Student: The target is a DUF370 domain-containing protein from Chloroflexota.

Target sequence: MTRHITITPGGIIDRERIVAVMSMRSKPVQRFIGALGAERIIDMTYGYARETAILLDNGFVAITRLSVDDLTELLESTVIPEVVLNDRSTWD

Starting binder: DALEGFIELLESEFFFLVRFARLLRRMAEAGMTAEEAKEELQRNRGISKDAVDLLFSLIEDIIEERRERQ

In silico complex, binder last:
């Protein structure tokens, strides 16, 4: 069991630092990302489509090419100790 | 208040995971303000002020978007 998930070759994220996962297909999310300074964005798409955005606990936002379904599957295959006890219902 | 609206948006089509959703729900039910909830997340959960401000800004935007769609 690992704390890190592999987003793309050479790109990993510590699951315990994830605050929110958002769909880039959403207009409010696209607006939010467009308003962020480039210094807050960690582009992990490596030229592929922007599918999801991940808000981290340090205020950075990672943009990934993983679909919402793929990312949800990765997160469900692993345990986040403190979050699982109190926030399991929000995975829906 | 953004915190009061959050309970109705937990299953929002825009969010698939909000790590502290149950905690935020309890805070809203206890009558905490958004500002008090922001401080609790920063002080006791180790989330940076920047991340907390962004999270609540996103919640407010989504609530406003939902109102406009109705």
């Amino acid at each position: 069991m690992t704390r890190h998930i592999t987003i793309t070759p050479g790109g990993i994220i510590d699951r315990e630092r994830i605050v929110a996962v958002m769909s880039m297909r959403s207009k409010p999310v696209q607006r939010f990302i467009g308003a962020l300074g480039a210094e807050r964005i960690i582009d992990m798409t490596y030229g592929y489509a922007r599918e999801t955005a991940i808000l981290l606990d340090n205020g950075f936002v990672a943009i990934t090419r993983l679909s919402v379904d793929d990312l949800t599957e990765l997160l469900e295959s692993t345990v986040i100790p403190e979050v699982v006890l109190n926030d399991r219902s929000t995975w829906d | 208040d953004a915190l009061e609206g959050f309970i109705e948006l937990l299953e929002s089509e825009f969010f698939f995971l909000v790590r502290f959703a149950r905690l935020l729900r309890r805070m809203a039910e206890a009558g905490m303000t958004a500002e008090e909830a922001k401080e609790e997340l920063q002080r006791n959960r180790g989330i940076s002020k920047d991340a907390v401000d962004l999270l609540f800004s996103l919640i407010e935007d989504i609530i406003e978007e939902r109102r406009e769609r109705q």

Every structure and outcome here comes from computation, not from measurement.

Does L58V improve or worsen predicted binding?

Tutor: It improves it, so this mutant becomes the current lead. Valine, like leucine, rests against the target's M22 and F32. The binder shifts, and its F14 gains a backbone hydrogen bond with target S23 while its L17 loses one with target V21. The shorter side chain may let the helix settle more comfortably.

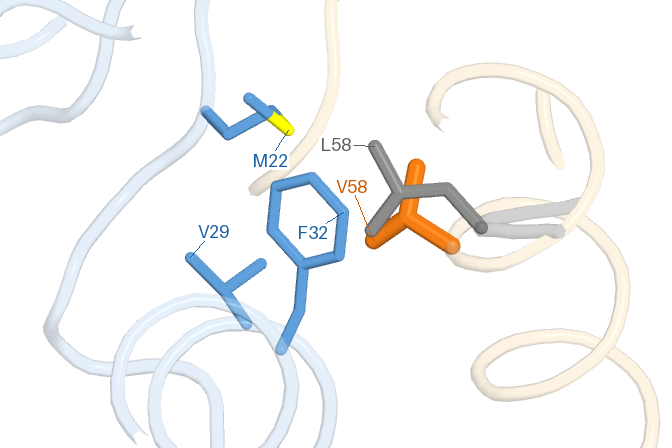
L58V near target M22, V29 and F32, with the old side chain gray, the new one orange and target residues blue. In every panel, a dashed line is a polar contact in that particular model; the description keeps to bonds found in a majority of the models.

Student: What is the expected effect of E65K?

Tutor: It is expected to diminish binding greatly. Binder E65 touches target P28 and forms a salt bridge with target R31. Lysine puts a positive charge beside that arginine, and repulsion probably contributes to the shift that follows, which breaks the backbone pairing of binder V18 with target V19.

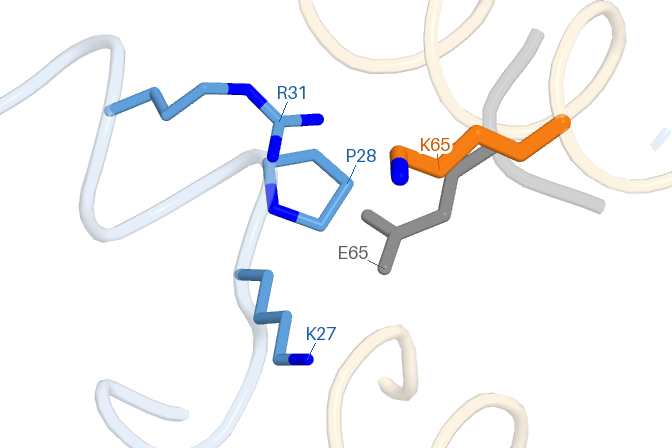
E65K near target K27, P28 and R31.

Student: Summarise the consequence of E13P.

Tutor: Enhanced binding is predicted, and the swap joins the current lead. Both residues only graze target V68, so contacts don't explain the gain. Proline might stiffen the loop entering the binder's strand.

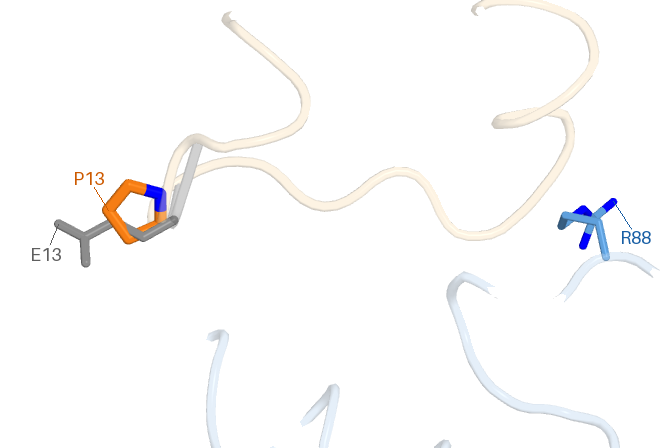
E13P near target R88.

Student: Would you expect F14L+L17E+V18M+R19E to help engage the target?

Tutor: No, it should hinder engagement severely, and no reliable bound structure emerges. In the current lead, binder F14, V18 and R19 make backbone hydrogen bonds to target S23 and V19. Binder R19 also forms a salt bridge with target D57, which glutamate would likely repel, but the four swaps can't be judged separately.

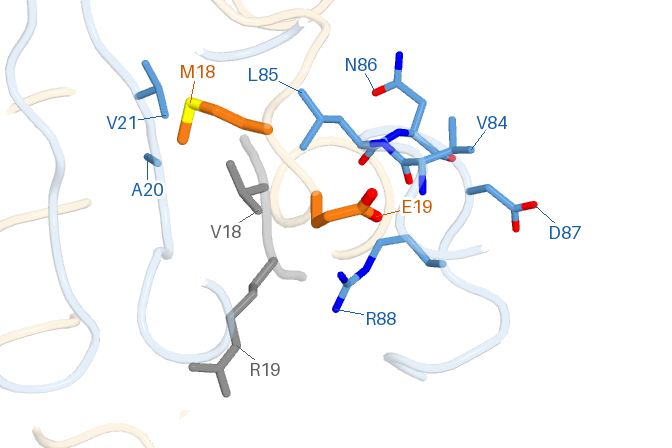
R19E and V18M, laid onto the earlier pose, near target A20, V21 and V84 through R88.

Student: Is F16R better or worse for binding?

Tutor: Neither; it looks neutral in the model, so the current lead stays. Arginine gives up phenylalanine's contact with target T72 but keeps the backbone hydrogen bond to target V21. The ring seems dispensable.

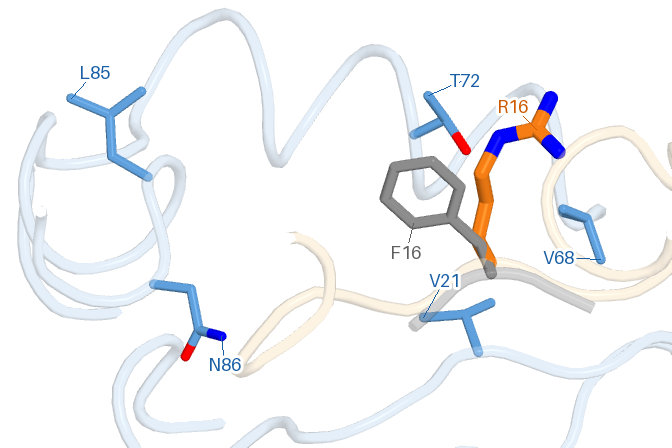
F16R near target V21, V68, T72, L85 and N86.

Student: What should F14G do to binding?

Tutor: It is expected to have essentially no effect, and isn't kept. Packing against target S23 and S26 goes, but the backbone bond to S23 needs no side chain and survives.

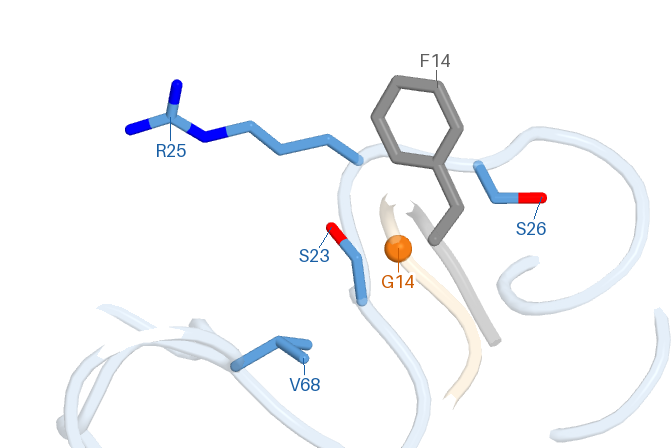
F14G near target S23, R25, S26 and V68.

Student: How would you sum up F20L?

Tutor: Sharply reduced binding is predicted. Either side chain only brushes target V19, yet neighbouring binder R19 loses its backbone bond to that residue and its packing on target I18. The ring may hold this binder loop in shape.

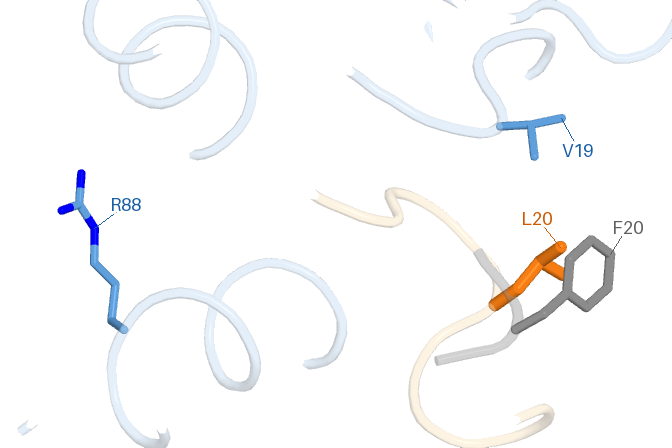
F20L near target V19 and R88.

Student: Should L17M help the binder engage?

Tutor: No, predicted engagement seems unaffected, and the current lead is unchanged. Methionine, another flexible hydrophobic residue, makes the same glancing contact with target V19 and A20.

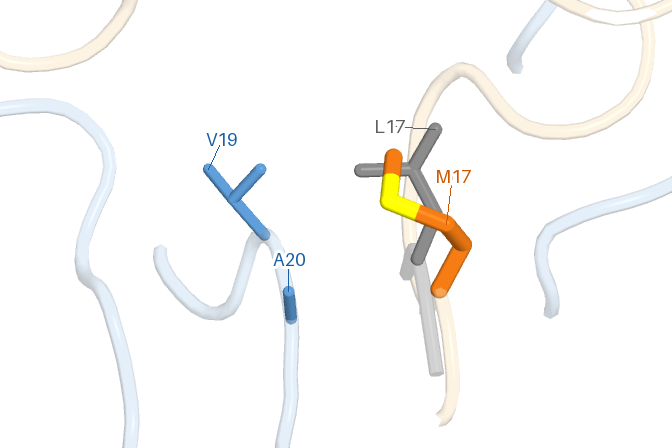
L17M near target V19 and A20.

Student: Does F15Y+L17Q+R26G+D50Y improve or worsen binding?

Tutor: It worsens predicted binding greatly. Binder Y15 moves to target S23, leaving the A20 and M22 that phenylalanine covered. Binder Q17 takes up the backbone bond to target V21, while binder F14 and F16 lose theirs, suggesting that the strand slips. Tyrosine at binder position 50 trades a salt bridge with target R40 for a hydrogen bond, and G26 loses a faint contact with target D92. No single swap can be blamed.

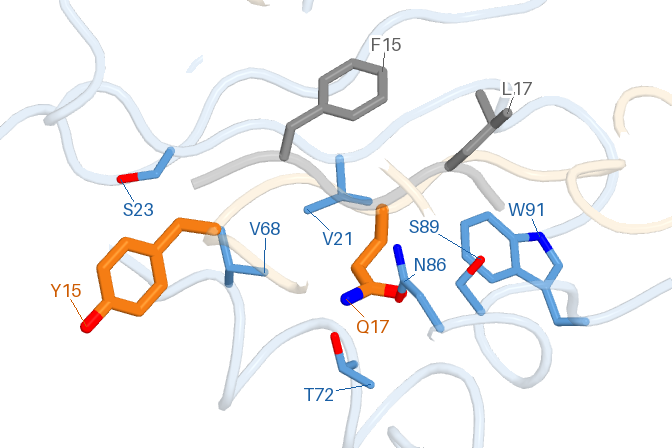
F15Y and L17Q near target V21, S23, V68, T72, N86, S89 and W91.

Student: What effect do you expect from I62S?

Tutor: No appreciable effect on binding is expected, so it isn't adopted. Isoleucine lies against target P28, whereas serine only skims P28 and S26. New hydrogen bonds from binder S48 to the backbone of target N58 and G59 may offset the lost packing.

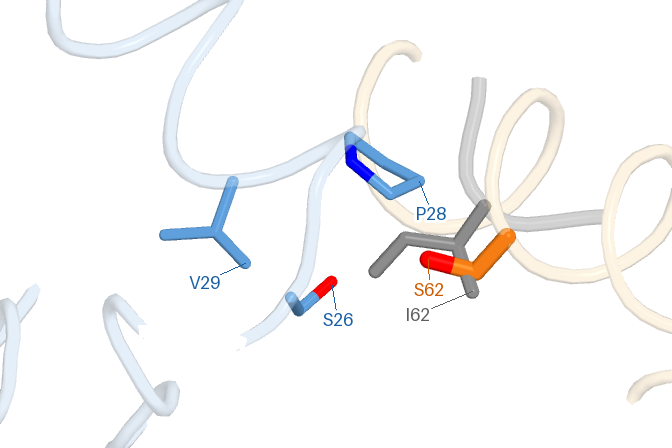
I62S near target S26, P28 and V29.

Student: Give me the binding consequence of F14W.

Tutor: Reduced binding, by the prediction. Tryptophan keeps neither the packing on target S23 and S26 nor the backbone bond to S23. Since glycine keeps that bond and is tolerated, the larger ring probably pulls the backbone out of place.

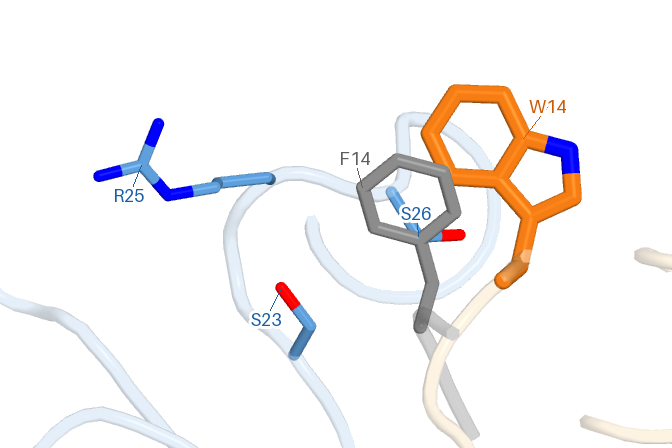
F14W near target S23, R25 and S26.

Student: Would L17F help engagement?

Tutor: No, it should hinder it badly. Where leucine has little contact, phenylalanine presses against target I18 and V21 and bonds to the V21 backbone. But the binder shifts, and its F14 loses hold of target S23. As methionine is tolerated, the rigid ring may be forcing a poorer strand alignment.

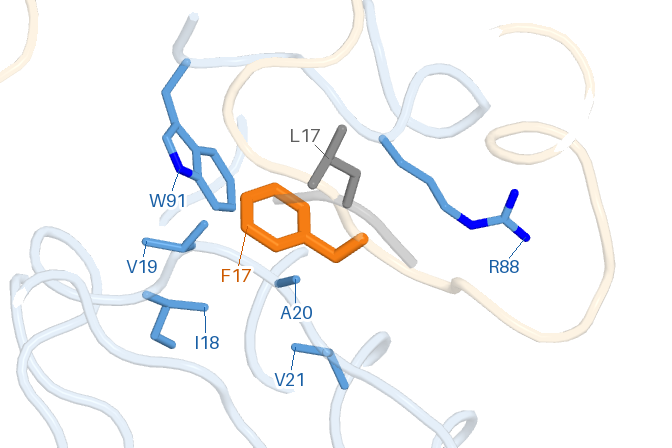
L17F near target I18 through V21, R88 and W91.

Student: Does F20Q make binding stronger or weaker?

Tutor: Much weaker, in the model. The light touch on target V19 disappears, and binder R19 loses its contacts with target I18, V19 and D57. Hydrophobic leucine and polar glutamine both disturb this neighbour, which suggests that phenylalanine's shape supports the loop.

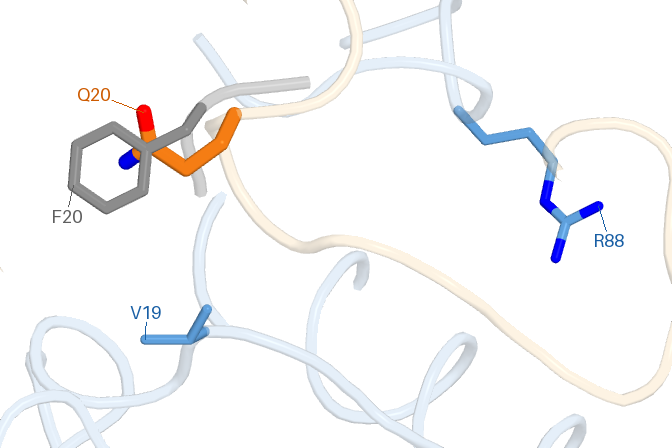
F20Q near target V19 and R88.

Student: What is expected of I62W?

Tutor: It is expected to diminish binding. Tryptophan still meets target P28, and binder D61 even gains a salt bridge with target R31, so contacts don't account for the drop. With serine tolerated, excess bulk is a plausible cause.

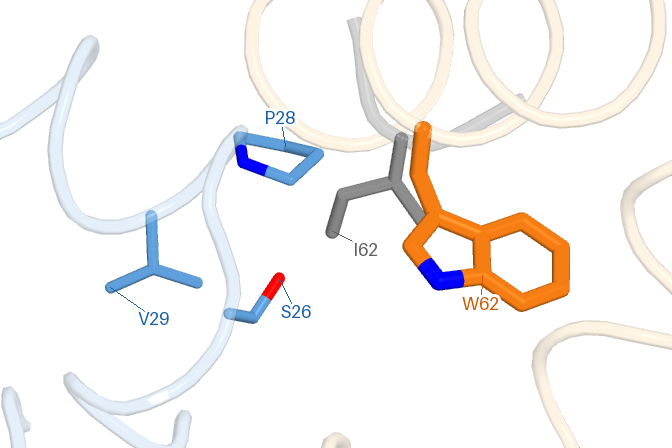
I62W near target S26, P28 and V29.

Student: Summarise D1S+F14G+F16R+L54Q for me.

Tutor: Enhanced binding is predicted, making this mutant the current lead. Binder G14 and R16 preserve the backbone bonds to target S23 and V21, and R16 now forms a salt bridge with target E76. Binder Q54 loses leucine's contact with target L36 but still packs against target F32, L55 and G59, adding a hydrogen bond to the G59 backbone. Binder position 1 stays clear of the target. F14G and F16R are each neutral alone, and the other swaps are never isolated, so the credit goes to the combination.

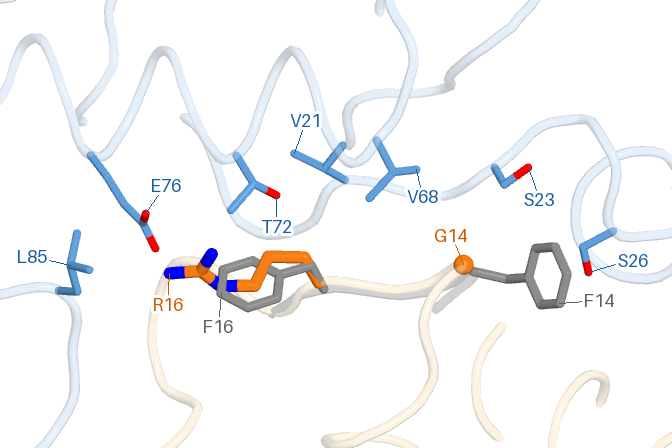
F16R and F14G near target V21, S23, S26, V68, T72, E76 and L85.

Student: Would you expect D50T to help?

Tutor: No, modelled engagement seems unaffected, and aspartate stays. Threonine gives up the salt bridge with target R40 and only grazes R40 and G59, so that charge pair appears optional.

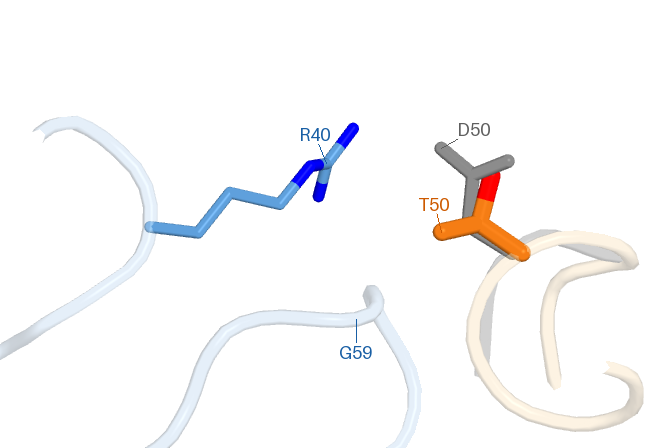
D50T near target R40 and G59.

Student: Does R16V+R45L+Q54D+I62F improve or worsen binding?

Tutor: It worsens predicted binding greatly, leaving no trustworthy bound structure. Valine can't make the salt bridge to target E76, aspartate would put a charge near target F32 and L55, and phenylalanine adds bulk by target P28. Binder R45 has no stable target contact to lose. Which swaps do the harm is unresolved.

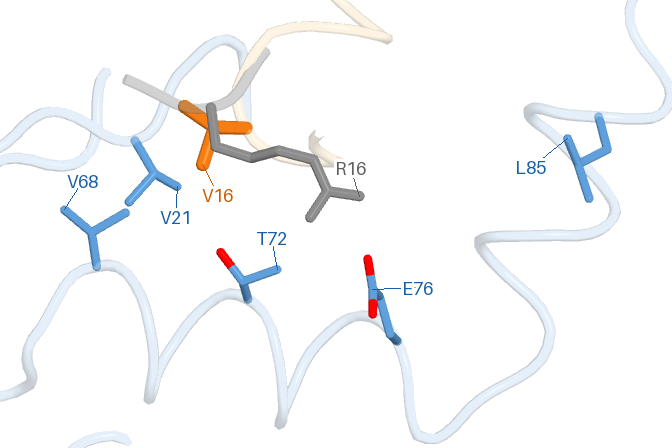
R16V near target V21, V68, T72, E76 and L85.

Student: Which design is best overall?

Tutor: The one carrying D1S+E13P+F14G+F16R+L54Q+L58V. It is predicted to bind far better than the starting binder, with a confidently modelled interface.

Final binder: SALEGFIELLESPGFRLVRFARLLRRMAEAGMTAEEAKEELQRNRGISKDAVDQLFSVIEDIIEERRERQ

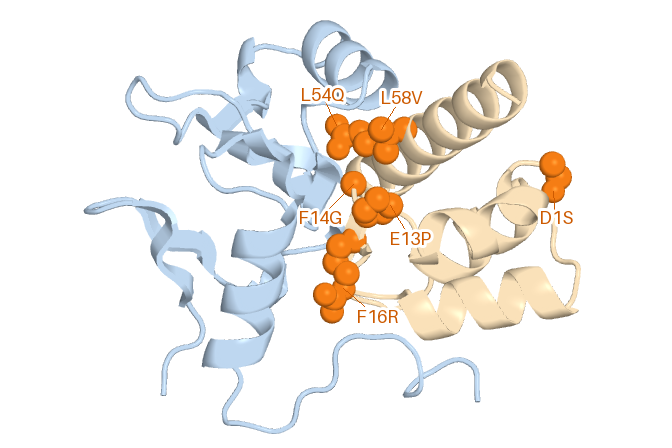
The whole final complex, with the target pale blue, the binder pale orange and side chains that differ from the start as orange spheres.

Student: What does this target want from a binder?

Tutor: The predictions favor a strand and its flanking loops paired with the target's exposed backbone: binder 14 with target S23, 16 with V21, and 18 and 19 with V19. Position 14 accepts glycine or phenylalanine, 16 arginine or phenylalanine, and 17 leucine or methionine. In the best design, binder F15 covers target A20 and M22, and binder R16 and R19 meet target E76 and D57. The predictions also favor proline at binder 13 and phenylalanine at 20, perhaps for loop shape.

Alongside, binder S48 bonds to the backbone of target D57, and a helix covers the hydrophobic patch of target V19, M22, V29, F32 and L55. There the models favor compact valine at binder 58, with leucine retained at 55 and glutamine at 54 as part of a combination. Binder 50 and 62 tolerate small polar residues, and 65 does better as glutamate than lysine near target R31.

The predictions argue against tryptophan at binder 14 or 62, phenylalanine at 17, leucine or glutamine at 20, and positive charge at 65. Above all, they favor keeping the backbone pairing aligned, even over extra side-chain contact.